# Building a Minibinder Against an Omp19-Domain Protein, Step by Step

## The target and its site

The target was an Omp19 domain-containing protein from Hyphomicrobiales, annotated as an alkaline proteinase inhibitor/outer membrane lipoprotein. The sequence used may be only one domain of it.

Target sequence: MVGSIMAGWAAAGSAAAQSTPPAAAEKLPEKMSGDAIKAAWFDGRPFTALSPDGTGFVMTFTPDGKSSRKPTEKKKGLTSATGFWRAIAEGYCSRWSGQNREKCFNVRPGPDKDTVVVRFGQQMMATWKR

The binder was a minibinder of 64 residues.

Starting design: MKYKYLIYLLDKDEDINISLEELEKKGSFLEEIETNDTKEAFKAAREAQKKNPGKQVVLVFGRA

Folding the sequences together gives this model.
Amino acid sequence: MVGSIMAGWAAAGSAAAQSTPPAAAEKLPEKMSGDAIKAAWFDGRPFTALSPDGTGFVMTFTPDGKSSRKPTEKKKGLTSATGFWRAIAEGYCSRWSGQNREKCFNVRPGPDKDTVVVRFGQQMMATWKR
Amino acid sequence: MKYKYLIYLLDKDEDINISLEELEKKGSFLEEIETNDTKEAFKAAREAQKKNPGKQVVLVFGRA
């Protein structure tokens, strides 16, 4: 009886081929401090945000801890909102009207010099461009 | 500069606010995208979500 140990090889080979996909993530740009985020983005001047579903917003975060967003395009279901923010040591937290709890994000330099990537844990939530 | 983006699949009941180490343990790596255009990365994530409606798609930003 020839053992079908080769079937285990095929499974192991597949696993081995995928064992190191996250090497690029180990070299993430450094998180921006809350102070750096405030200085660069939260000065009341508008900036654009792109969300993962492809929708865009014009956003403002003012030094008094208030925020607003407005869709860049008219689409069903997209509405303006206002909210609050606060900086933390390595990121910021915000809560938009209608949300029960604030969420906290890390912000890292993006692919272009005028963009940053906003993340919740590992998930890209938006890019900001000014 | 070139950037790499990783797409993972995660069960919908898992918390998405997790470390990369936790994501590697709990999720399944799907694909890598190398692009300087974040719109392309977001689009790939949307296509992955369409193909995997029972999962949540996690798009991870990285650097080459």

Everything reported here, structures and outcomes alike, is a model's prediction and not a laboratory measurement.

The site on the target was mostly strand and loop. Leu50, Pro52, Pro111, Val117, Phe120 and Met124 gave it a greasy character, while Lys27, Asp53, Gln122 and Gln123 added polar patches. The starting binder met it with several elements. From helix 2, Phe42 covered target Leu50, Ser51, Pro52, Met124 and Ala126. From strand 3, Phe61 reached target Pro29, Gly110, Val117 and Met124, while the backbone of Leu59 hydrogen-bonded with target Gln123 and Met124. Strand 1 contributed Tyr3 and Tyr5.

Each step below tested one or two mutations on the incumbent, the best design so far. A mutation was carried forward only if the new design was predicted to be better.

## Step 1: T38V and V58I

Thr38, in the binder's helix 2, packed against target Thr127. Val58, in strand 3, lay against target Gln123. T38V removed a hydroxyl group, and V58I added a little greasy bulk.

The predicted effect was positive, and the double mutant became the incumbent. Val38 and Ile58 kept their predecessors' contacts. Elsewhere, binder Phe61 gained target Pro111 and Ile16 lost target Gln123. The extra greasy character may have helped, but the pair cannot show which mutation mattered.

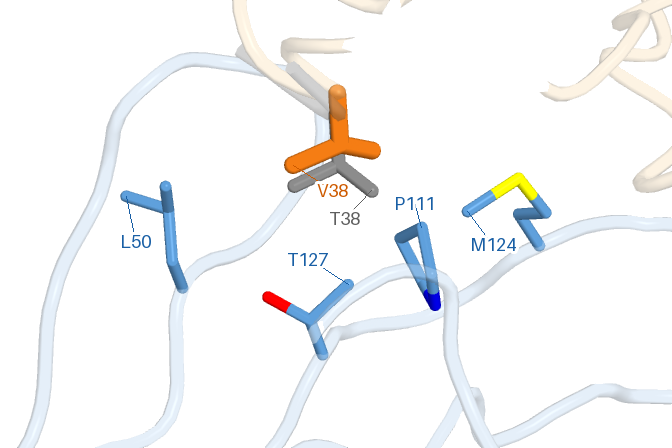
Close-up of T38V, with the old side chain in gray, the new one in orange, and target residues Leu50, Pro111, Met124 and Thr127 in blue. Here and below, any dashes link polar atoms that lie close in one sampled model; the text counts only contacts that most of the models share.

## Step 2: E32R

Glu32, in the binder's strand 2, only grazed target Pro22. E32R swapped its negative charge for a positive one.

This mutation was predicted to diminish binding, so the incumbent stayed. Arg32 brushed target Ala23 instead, and the whole binder settled into a shifted pose. Contacts this slight do not explain the loss.

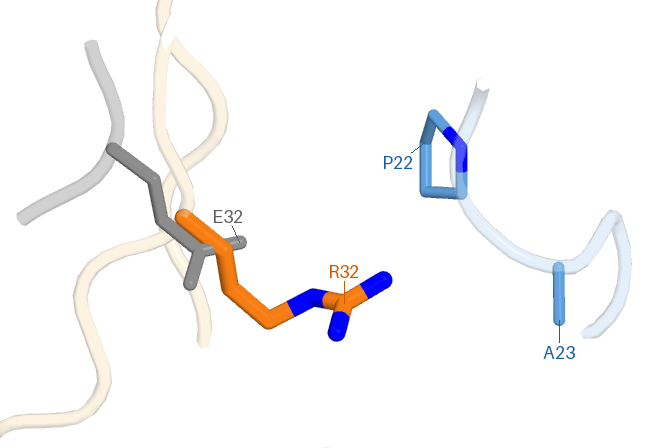
Close-up of E32R near target residues Pro22 and Ala23.

## Step 3: R63K

Arg63, in a loop near the binder's end, paired backbone to backbone with target Ala24, and it packed on target Lys27 and Pro29. R63K kept the positive charge on a different side chain.

The predicted effect was neutral, and the incumbent was retained. Lys63 gave up those contacts and lay against target Glu26. An attraction between opposite charges there may have offset what was lost.

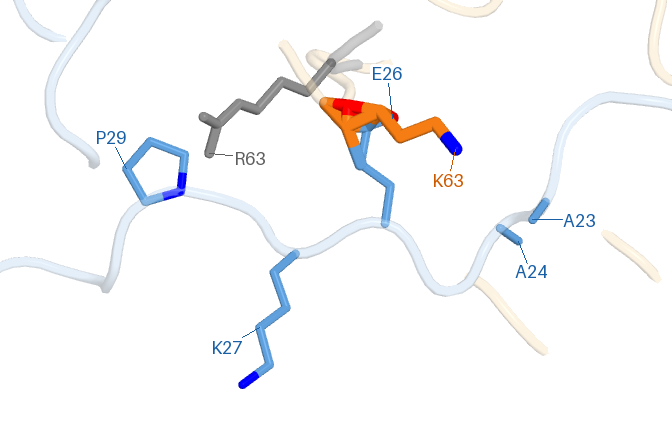
Close-up of R63K with target residues Ala23, Ala24, Glu26, Lys27 and Pro29.

## Step 4: R46K

Arg46, in helix 2, used its side chain to hydrogen-bond to the backbone of target Pro52, and it also packed on target Asp53. R46K again preserved the charge.

Here the predicted effect was negative, and the mutation was dropped. Lys46 lost the hydrogen bond and merely skimmed Asp53, while binder Arg63 lost its packing on target Lys27. Positive charge alone was apparently not enough at position 46.

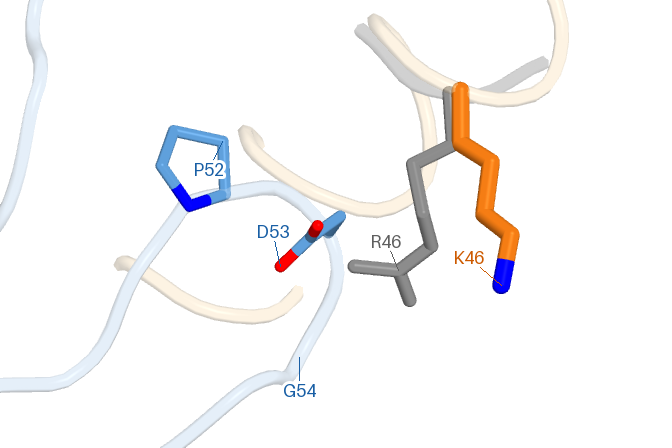
Close-up of R46K beside target residues Pro52, Asp53 and Gly54.

## Step 5: Y5H and S19I

Tyr5, in strand 1, packed on target Met124. Ser19, in a loop, touched target Gln122 only lightly. Y5H brought in a smaller, more polar ring, and S19I replaced a small polar residue with a greasy one.

Together they were predicted to diminish binding severely, and the incumbent stood. The model could not place this binder reliably, so there were no new contacts to read. Histidine may suit greasy Met124 less well than tyrosine, but S19I could share the blame.

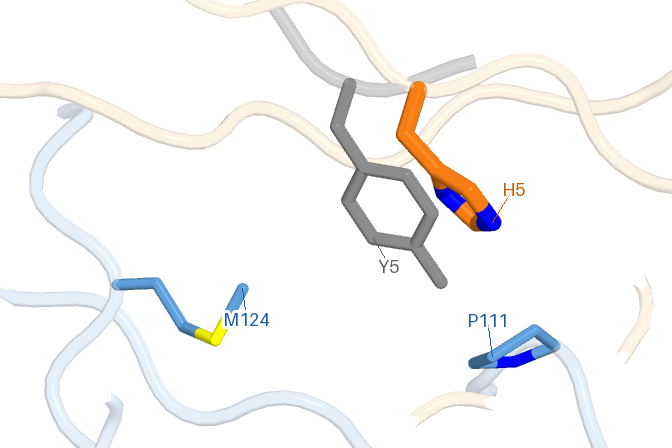
Close-up of Y5H with target residues Pro111 and Met124.

## Step 6: R46F and R63Q

Arg46 still held the backbone of target Pro52 and packed on Asp53. Arg63 still paired with target Ala24 and packed on Lys27 and Pro29. R46F and R63Q removed both positive charges.

The predicted effect was strongly negative, and neither mutation was kept. Phe46 found no lasting contact with the target, and Gln63 kept only Lys27. Phenylalanine's side chain cannot form arginine's hydrogen bond, a likely part of the loss, though the two changes were not separated.

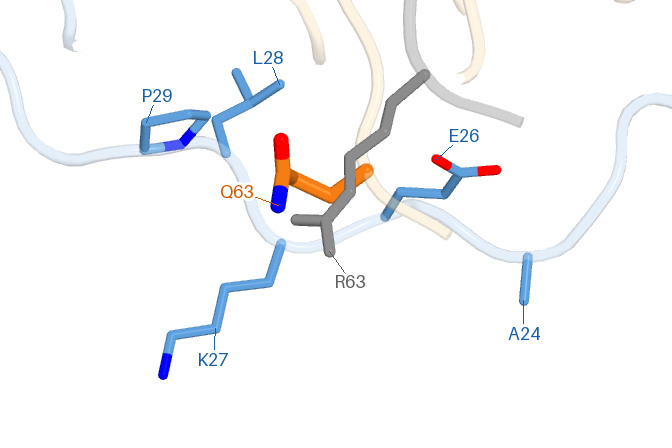
Close-up of R63Q with target residues Ala24, Glu26, Lys27, Leu28 and Pro29.

## Step 7: V57A and R63K

Val57, in strand 3, just brushed target Gln123. Arg63 had the same contacts as before. V57A trimmed a side chain, and R63K returned with a new partner.

This pair was predicted to boost binding and became the incumbent. Ala57 still brushed Gln123, Lys63 made only a light contact with target Lys27, and binder Phe29 lost target Pro21. The contacts do not account for the gain. Since R63K alone had been neutral in Step 3, V57A may have mattered, either by itself or in combination.

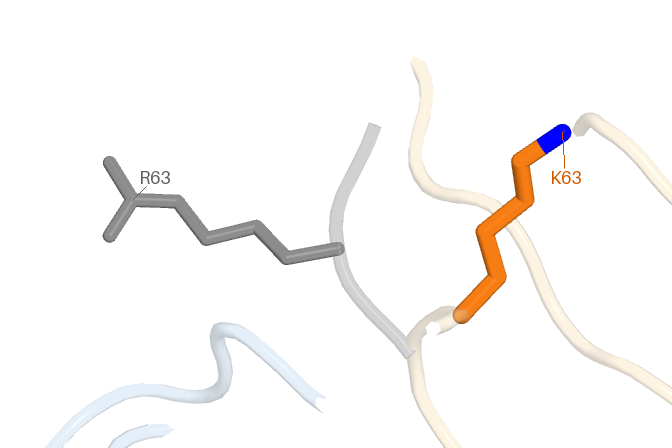
Close-up of R63K, with the old binder laid onto the new pose and no target residue close enough to be drawn.

## Step 8: K39L and V60K

Lys39, in helix 2, packed on target Leu50, and Val60, in strand 3, packed on target Gln122. K39L removed a charge, while V60K introduced one.

The two were predicted to diminish binding by a wide margin, so the incumbent remained. Leu39 moved to target Thr127, and Lys60 only grazed Gln122, Gln123 and Met124. The pose shifted: binder Tyr3 left target Pro111 for Lys27, Leu28 and Pro29, and Ile16 lost Phe120. A charged side chain may fit poorly at position 60, but K39L is an equally open suspect.

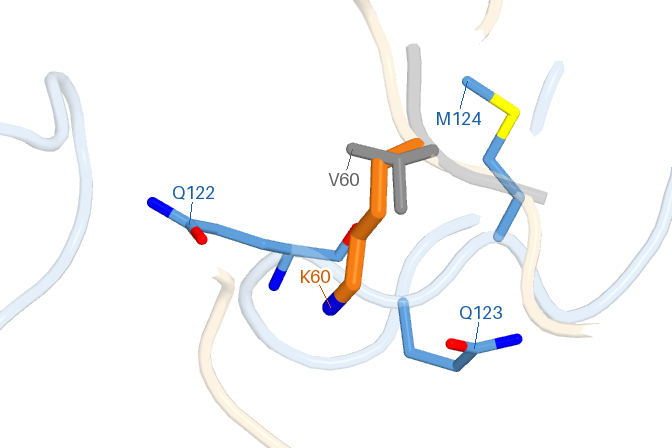
Close-up of V60K, with the old binder laid onto the new pose, beside target residues Gln122, Gln123 and Met124.

## Step 9: V60A

Val60 was tested again, this time alone, from the same packing on target Gln122. V60A kept the position nonpolar but cut its size.

A negative effect was predicted, and valine stayed. Ala60 only skimmed Gln122 and Met124. Binder Tyr3 lost its hydrogen bond to the backbone of target Pro111 while gaining contact with Gly110, and Phe61 exchanged Gly110 for Pro29. Alanine was probably too small to fill the space.

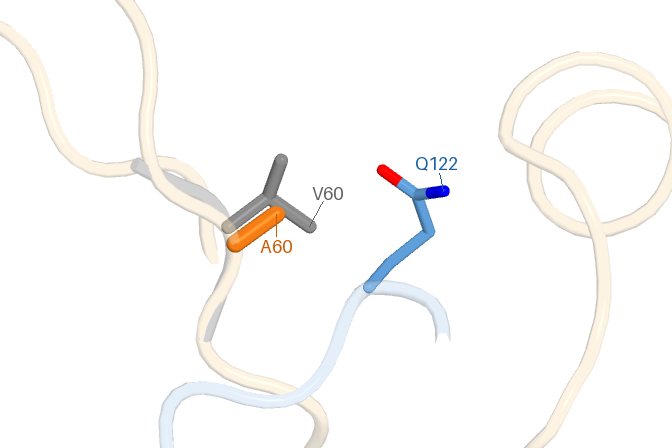
Close-up of V60A, with the old binder laid onto the new pose, beside target residue Gln122.

## Step 10: V38T and I58V

Val38 packed on target Thr127, and Ile58 on target Gln123. V38T and I58V restored the starting residues at both positions.

The reversal was predicted to diminish binding, and the incumbent kept Val38 and Ile58. Thr38 packed on target Leu50 instead of Thr127, while Val58 still met Gln123. This mirrors Step 1 and supports the greasier pair, again without separating its members.

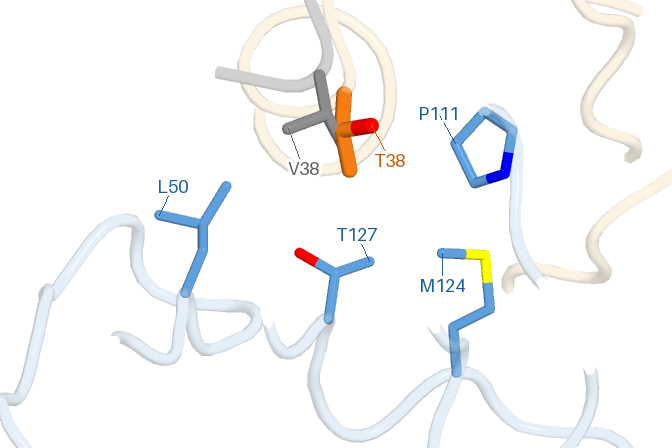
Close-up of V38T with target residues Leu50, Pro111, Met124 and Thr127.

## Step 11: V60I

Val60 still packed on target Gln122. V60I made it slightly larger and kept it greasy.

No real change was predicted, so the incumbent stayed in place. Ile60 held on to Gln122, which also gained packing from binder Ile58 and a hydrogen bond from the backbone of Ile18. Binder Phe61, however, traded target Met124 for Pro29. These gains and losses may have cancelled.

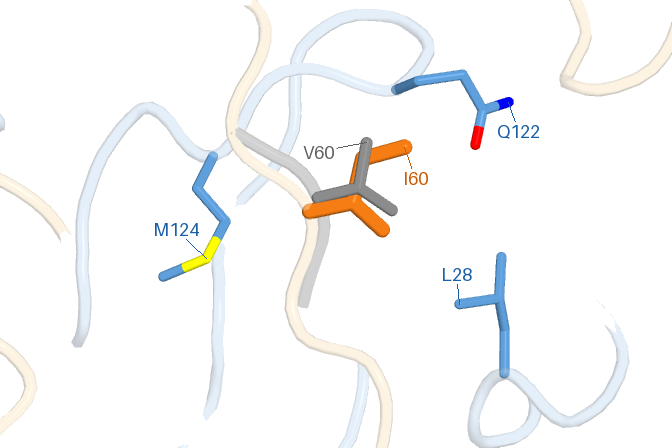
Close-up of V60I, with the old binder laid onto the new pose, beside target residues Leu28, Gln122 and Met124.

## Step 12: R46N

Arg46 still hydrogen-bonded to the backbone of target Pro52 and packed on Asp53. R46N substituted a shorter, uncharged side chain that can also hydrogen-bond.

The predicted effect was negative, and arginine was kept. Asn46 preserved the hydrogen bond but lost the packing on Asp53. Its smaller size and missing positive charge plausibly explain the weaker prediction.

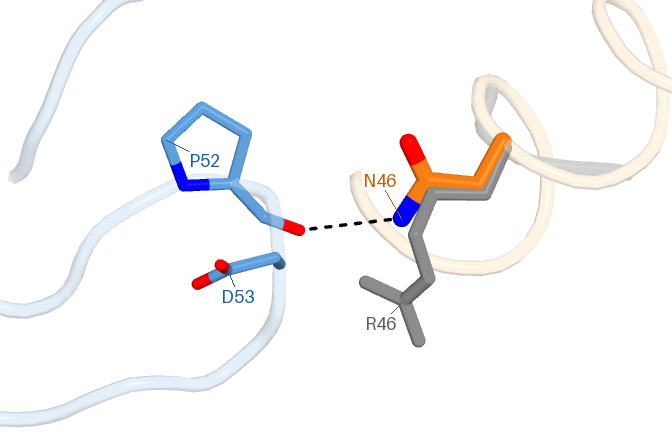
Close-up of R46N, with the old binder laid onto the new pose, beside target residues Pro52 and Asp53.

## Step 13: F42M and L59W

Phe42 covered target Leu50, Ser51, Pro52 and Met124. Leu59 packed on Met124, and its backbone hydrogen-bonded with Gln123 and Met124. F42M removed an aromatic ring, and L59W added a bulky one.

Binding was predicted to diminish greatly, and both mutations were discarded. The model gave no trustworthy placement for either new side chain. Tryptophan's bulk may have been hard to fit, but the loss of Phe42 could matter just as much.

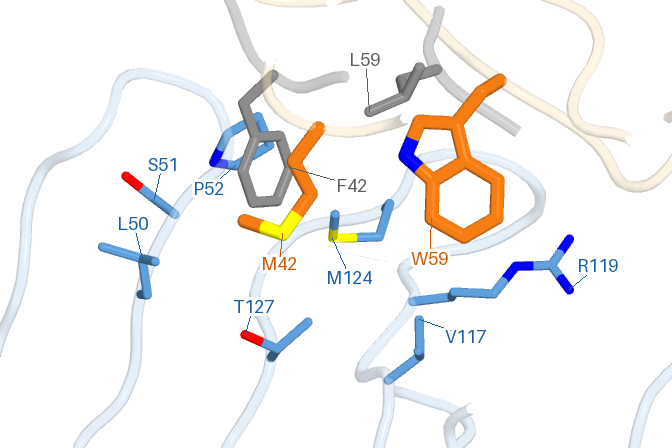
Close-up of F42M and L59W with target residues Leu50, Ser51, Pro52, Val117, Arg119, Met124 and Thr127.

## Step 14: F61E

Phe61 packed on target Gly110, Pro111, Val117 and Met124. F61E put a negative charge among these largely nonpolar neighbors.

The predicted effect was strongly negative, and phenylalanine stayed. Glu61 formed a salt bridge with target Arg119 and still touched Val117 and Met124, but it lost Gly110 and Pro111. Binder Lys63 gained target Glu26. The salt bridge evidently did not make up for swapping a greasy ring for a charge.

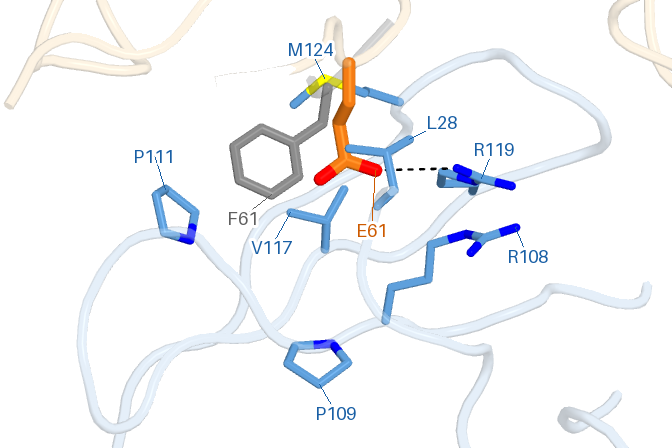
Close-up of F61E with target residues Leu28, Arg108, Pro109, Pro111, Val117, Arg119 and Met124.

## Step 15: F42L and A57Q

Phe42 had the same four target contacts as in Step 13, and Ala57 brushed target Gln123. F42L kept the greasy character but not the ring, and A57Q introduced a larger, polar side chain.

A large drop in binding was predicted, leaving the incumbent unchanged. Once more, the binder could not be placed with confidence. Leucine may cover too little of the surface that Phe42 filled, though A57Q prevents a firm verdict.

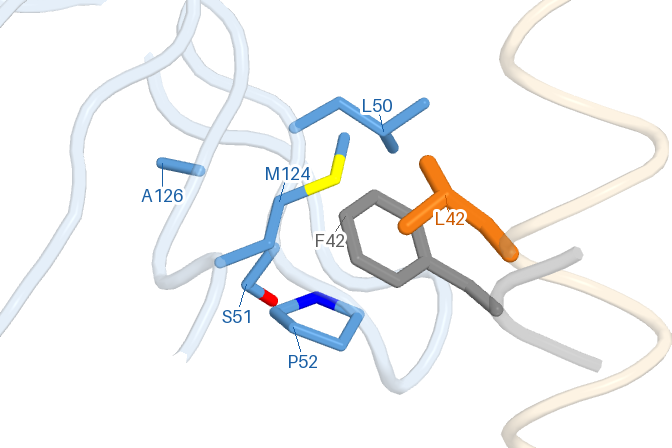
Close-up of F42L with target residues Leu50, Ser51, Pro52, Met124 and Ala126.

## Step 16: Y5Q and I18H

Tyr5 packed on target Met124, and Ile18, in a loop, lightly touched target Gly121 and Gln122. Y5Q and I18H made both positions more polar.

The predicted effect was sharply negative, and the incumbent held. No dependable pose emerged. Glutamine lacks tyrosine's aromatic ring, which may have cost contact with Met124, but I18H was changed at the same time.

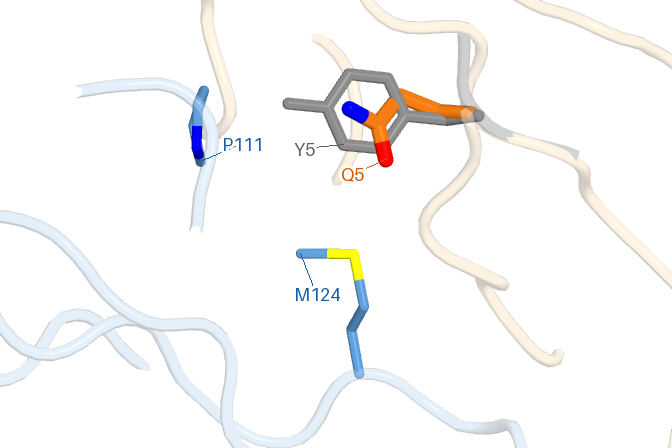
Close-up of Y5Q, with the variant laid onto the earlier design's pose, beside target residues Pro111 and Met124.

## Step 17: Y3H

Tyr3, in strand 1, packed on target Pro111, and its side chain hydrogen-bonded to that residue's backbone. Y3H offered a smaller ring that can also hydrogen-bond.

This mutation was predicted to boost binding, and it entered the incumbent. His3 reproduced both the packing and the hydrogen bond. The listed contacts therefore show why histidine was tolerated, but not why it was favored.

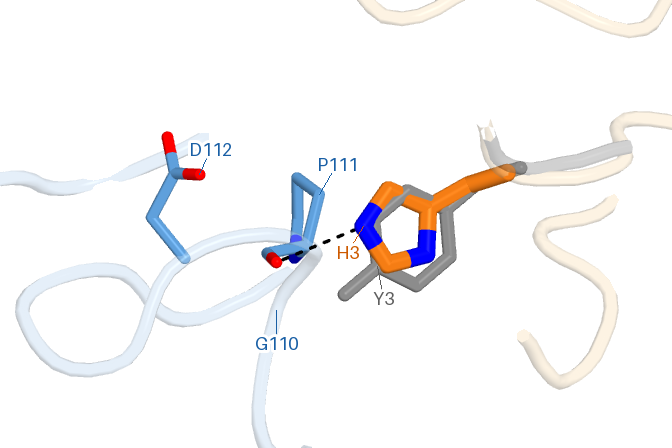
Close-up of Y3H with target residues Gly110, Pro111 and Asp112.

## Step 18: E21F

Glu21, in helix 1, had no steady contact with the target. E21F exchanged its charge for a large greasy ring.

The prediction was essentially unchanged, so the incumbent was not replaced. Phe21 found no steady contact either, although the pose shifted. A side chain that misses the target has little direct way to help.

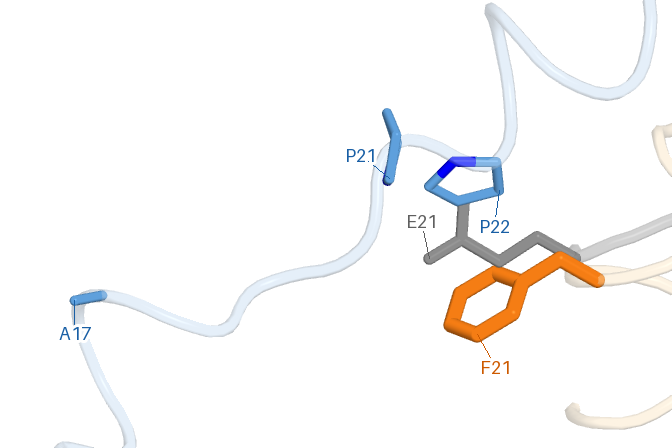
Close-up of E21F with target residues Ala17, Pro21 and Pro22.

## Step 19: N17E and L59W

Asn17, in a loop, packed on target Phe120, and its side chain hydrogen-bonded to the backbone of Gly121. Leu59 kept its packing on Met124 and its backbone bonds to Gln123 and Met124. N17E added a negative charge, and L59W brought back the bulky ring.

Together they were predicted to diminish binding heavily, and neither was adopted. The model again offered no reliable pose. Tryptophan's size is a possible cause, but N17E also altered a contacting residue.

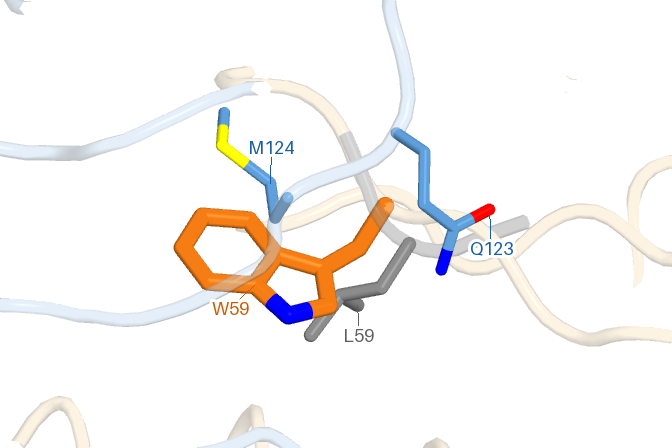
Close-up of L59W with target residues Gln123 and Met124.

## The final design

The overall best was the incumbent from Step 17, carrying Y3H, T38V, V57A, V58I and R63K. It was predicted to be far better than the starting design, with a confidently modelled interface.

Final design: MKHKYLIYLLDKDEDINISLEELEKKGSFLEEIETNDVKEAFKAAREAQKKNPGKQAILVFGKA

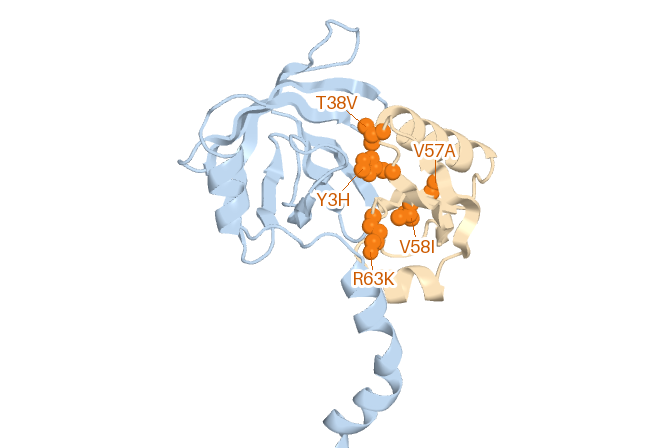
The whole final complex, with the target in pale blue, the binder in pale orange, and side chains that differ from the start as orange spheres.

## What this target wants from a binder

The predictions favor a greasy core supported by a few specific polar contacts. Phe61 has the clearest support, because glutamate alone was heavily penalized there despite a new salt bridge. Phe42 and Tyr5 also look best left aromatic: every replacement tried was far worse, though always alongside another mutation. The same caution applies to Leu59, where tryptophan failed twice in pairs.

Position 60 favors a mid-sized greasy residue. Valine and isoleucine were equivalent, alanine was worse, and lysine appeared only in a failed pair. Valine at 38 and isoleucine at 58 are favored as a pair.

Arg46 is the key polar side chain. Lysine and asparagine were each worse alone, which suggests that both its hydrogen bond to target Pro52 and its packing on Asp53 count. At position 3, a ring that can hydrogen-bond suits target Pro111, with histidine preferred over tyrosine. Asn17 is worth keeping for its contacts with Phe120 and Gly121, though its only test was paired.

Position 63 tolerates lysine, and alanine at 57 was favorable in lysine's company. The predictions advise against placing charge in the greasy core, shrinking side chains that fill it, or expecting much from positions such as 21 that do not reach the target.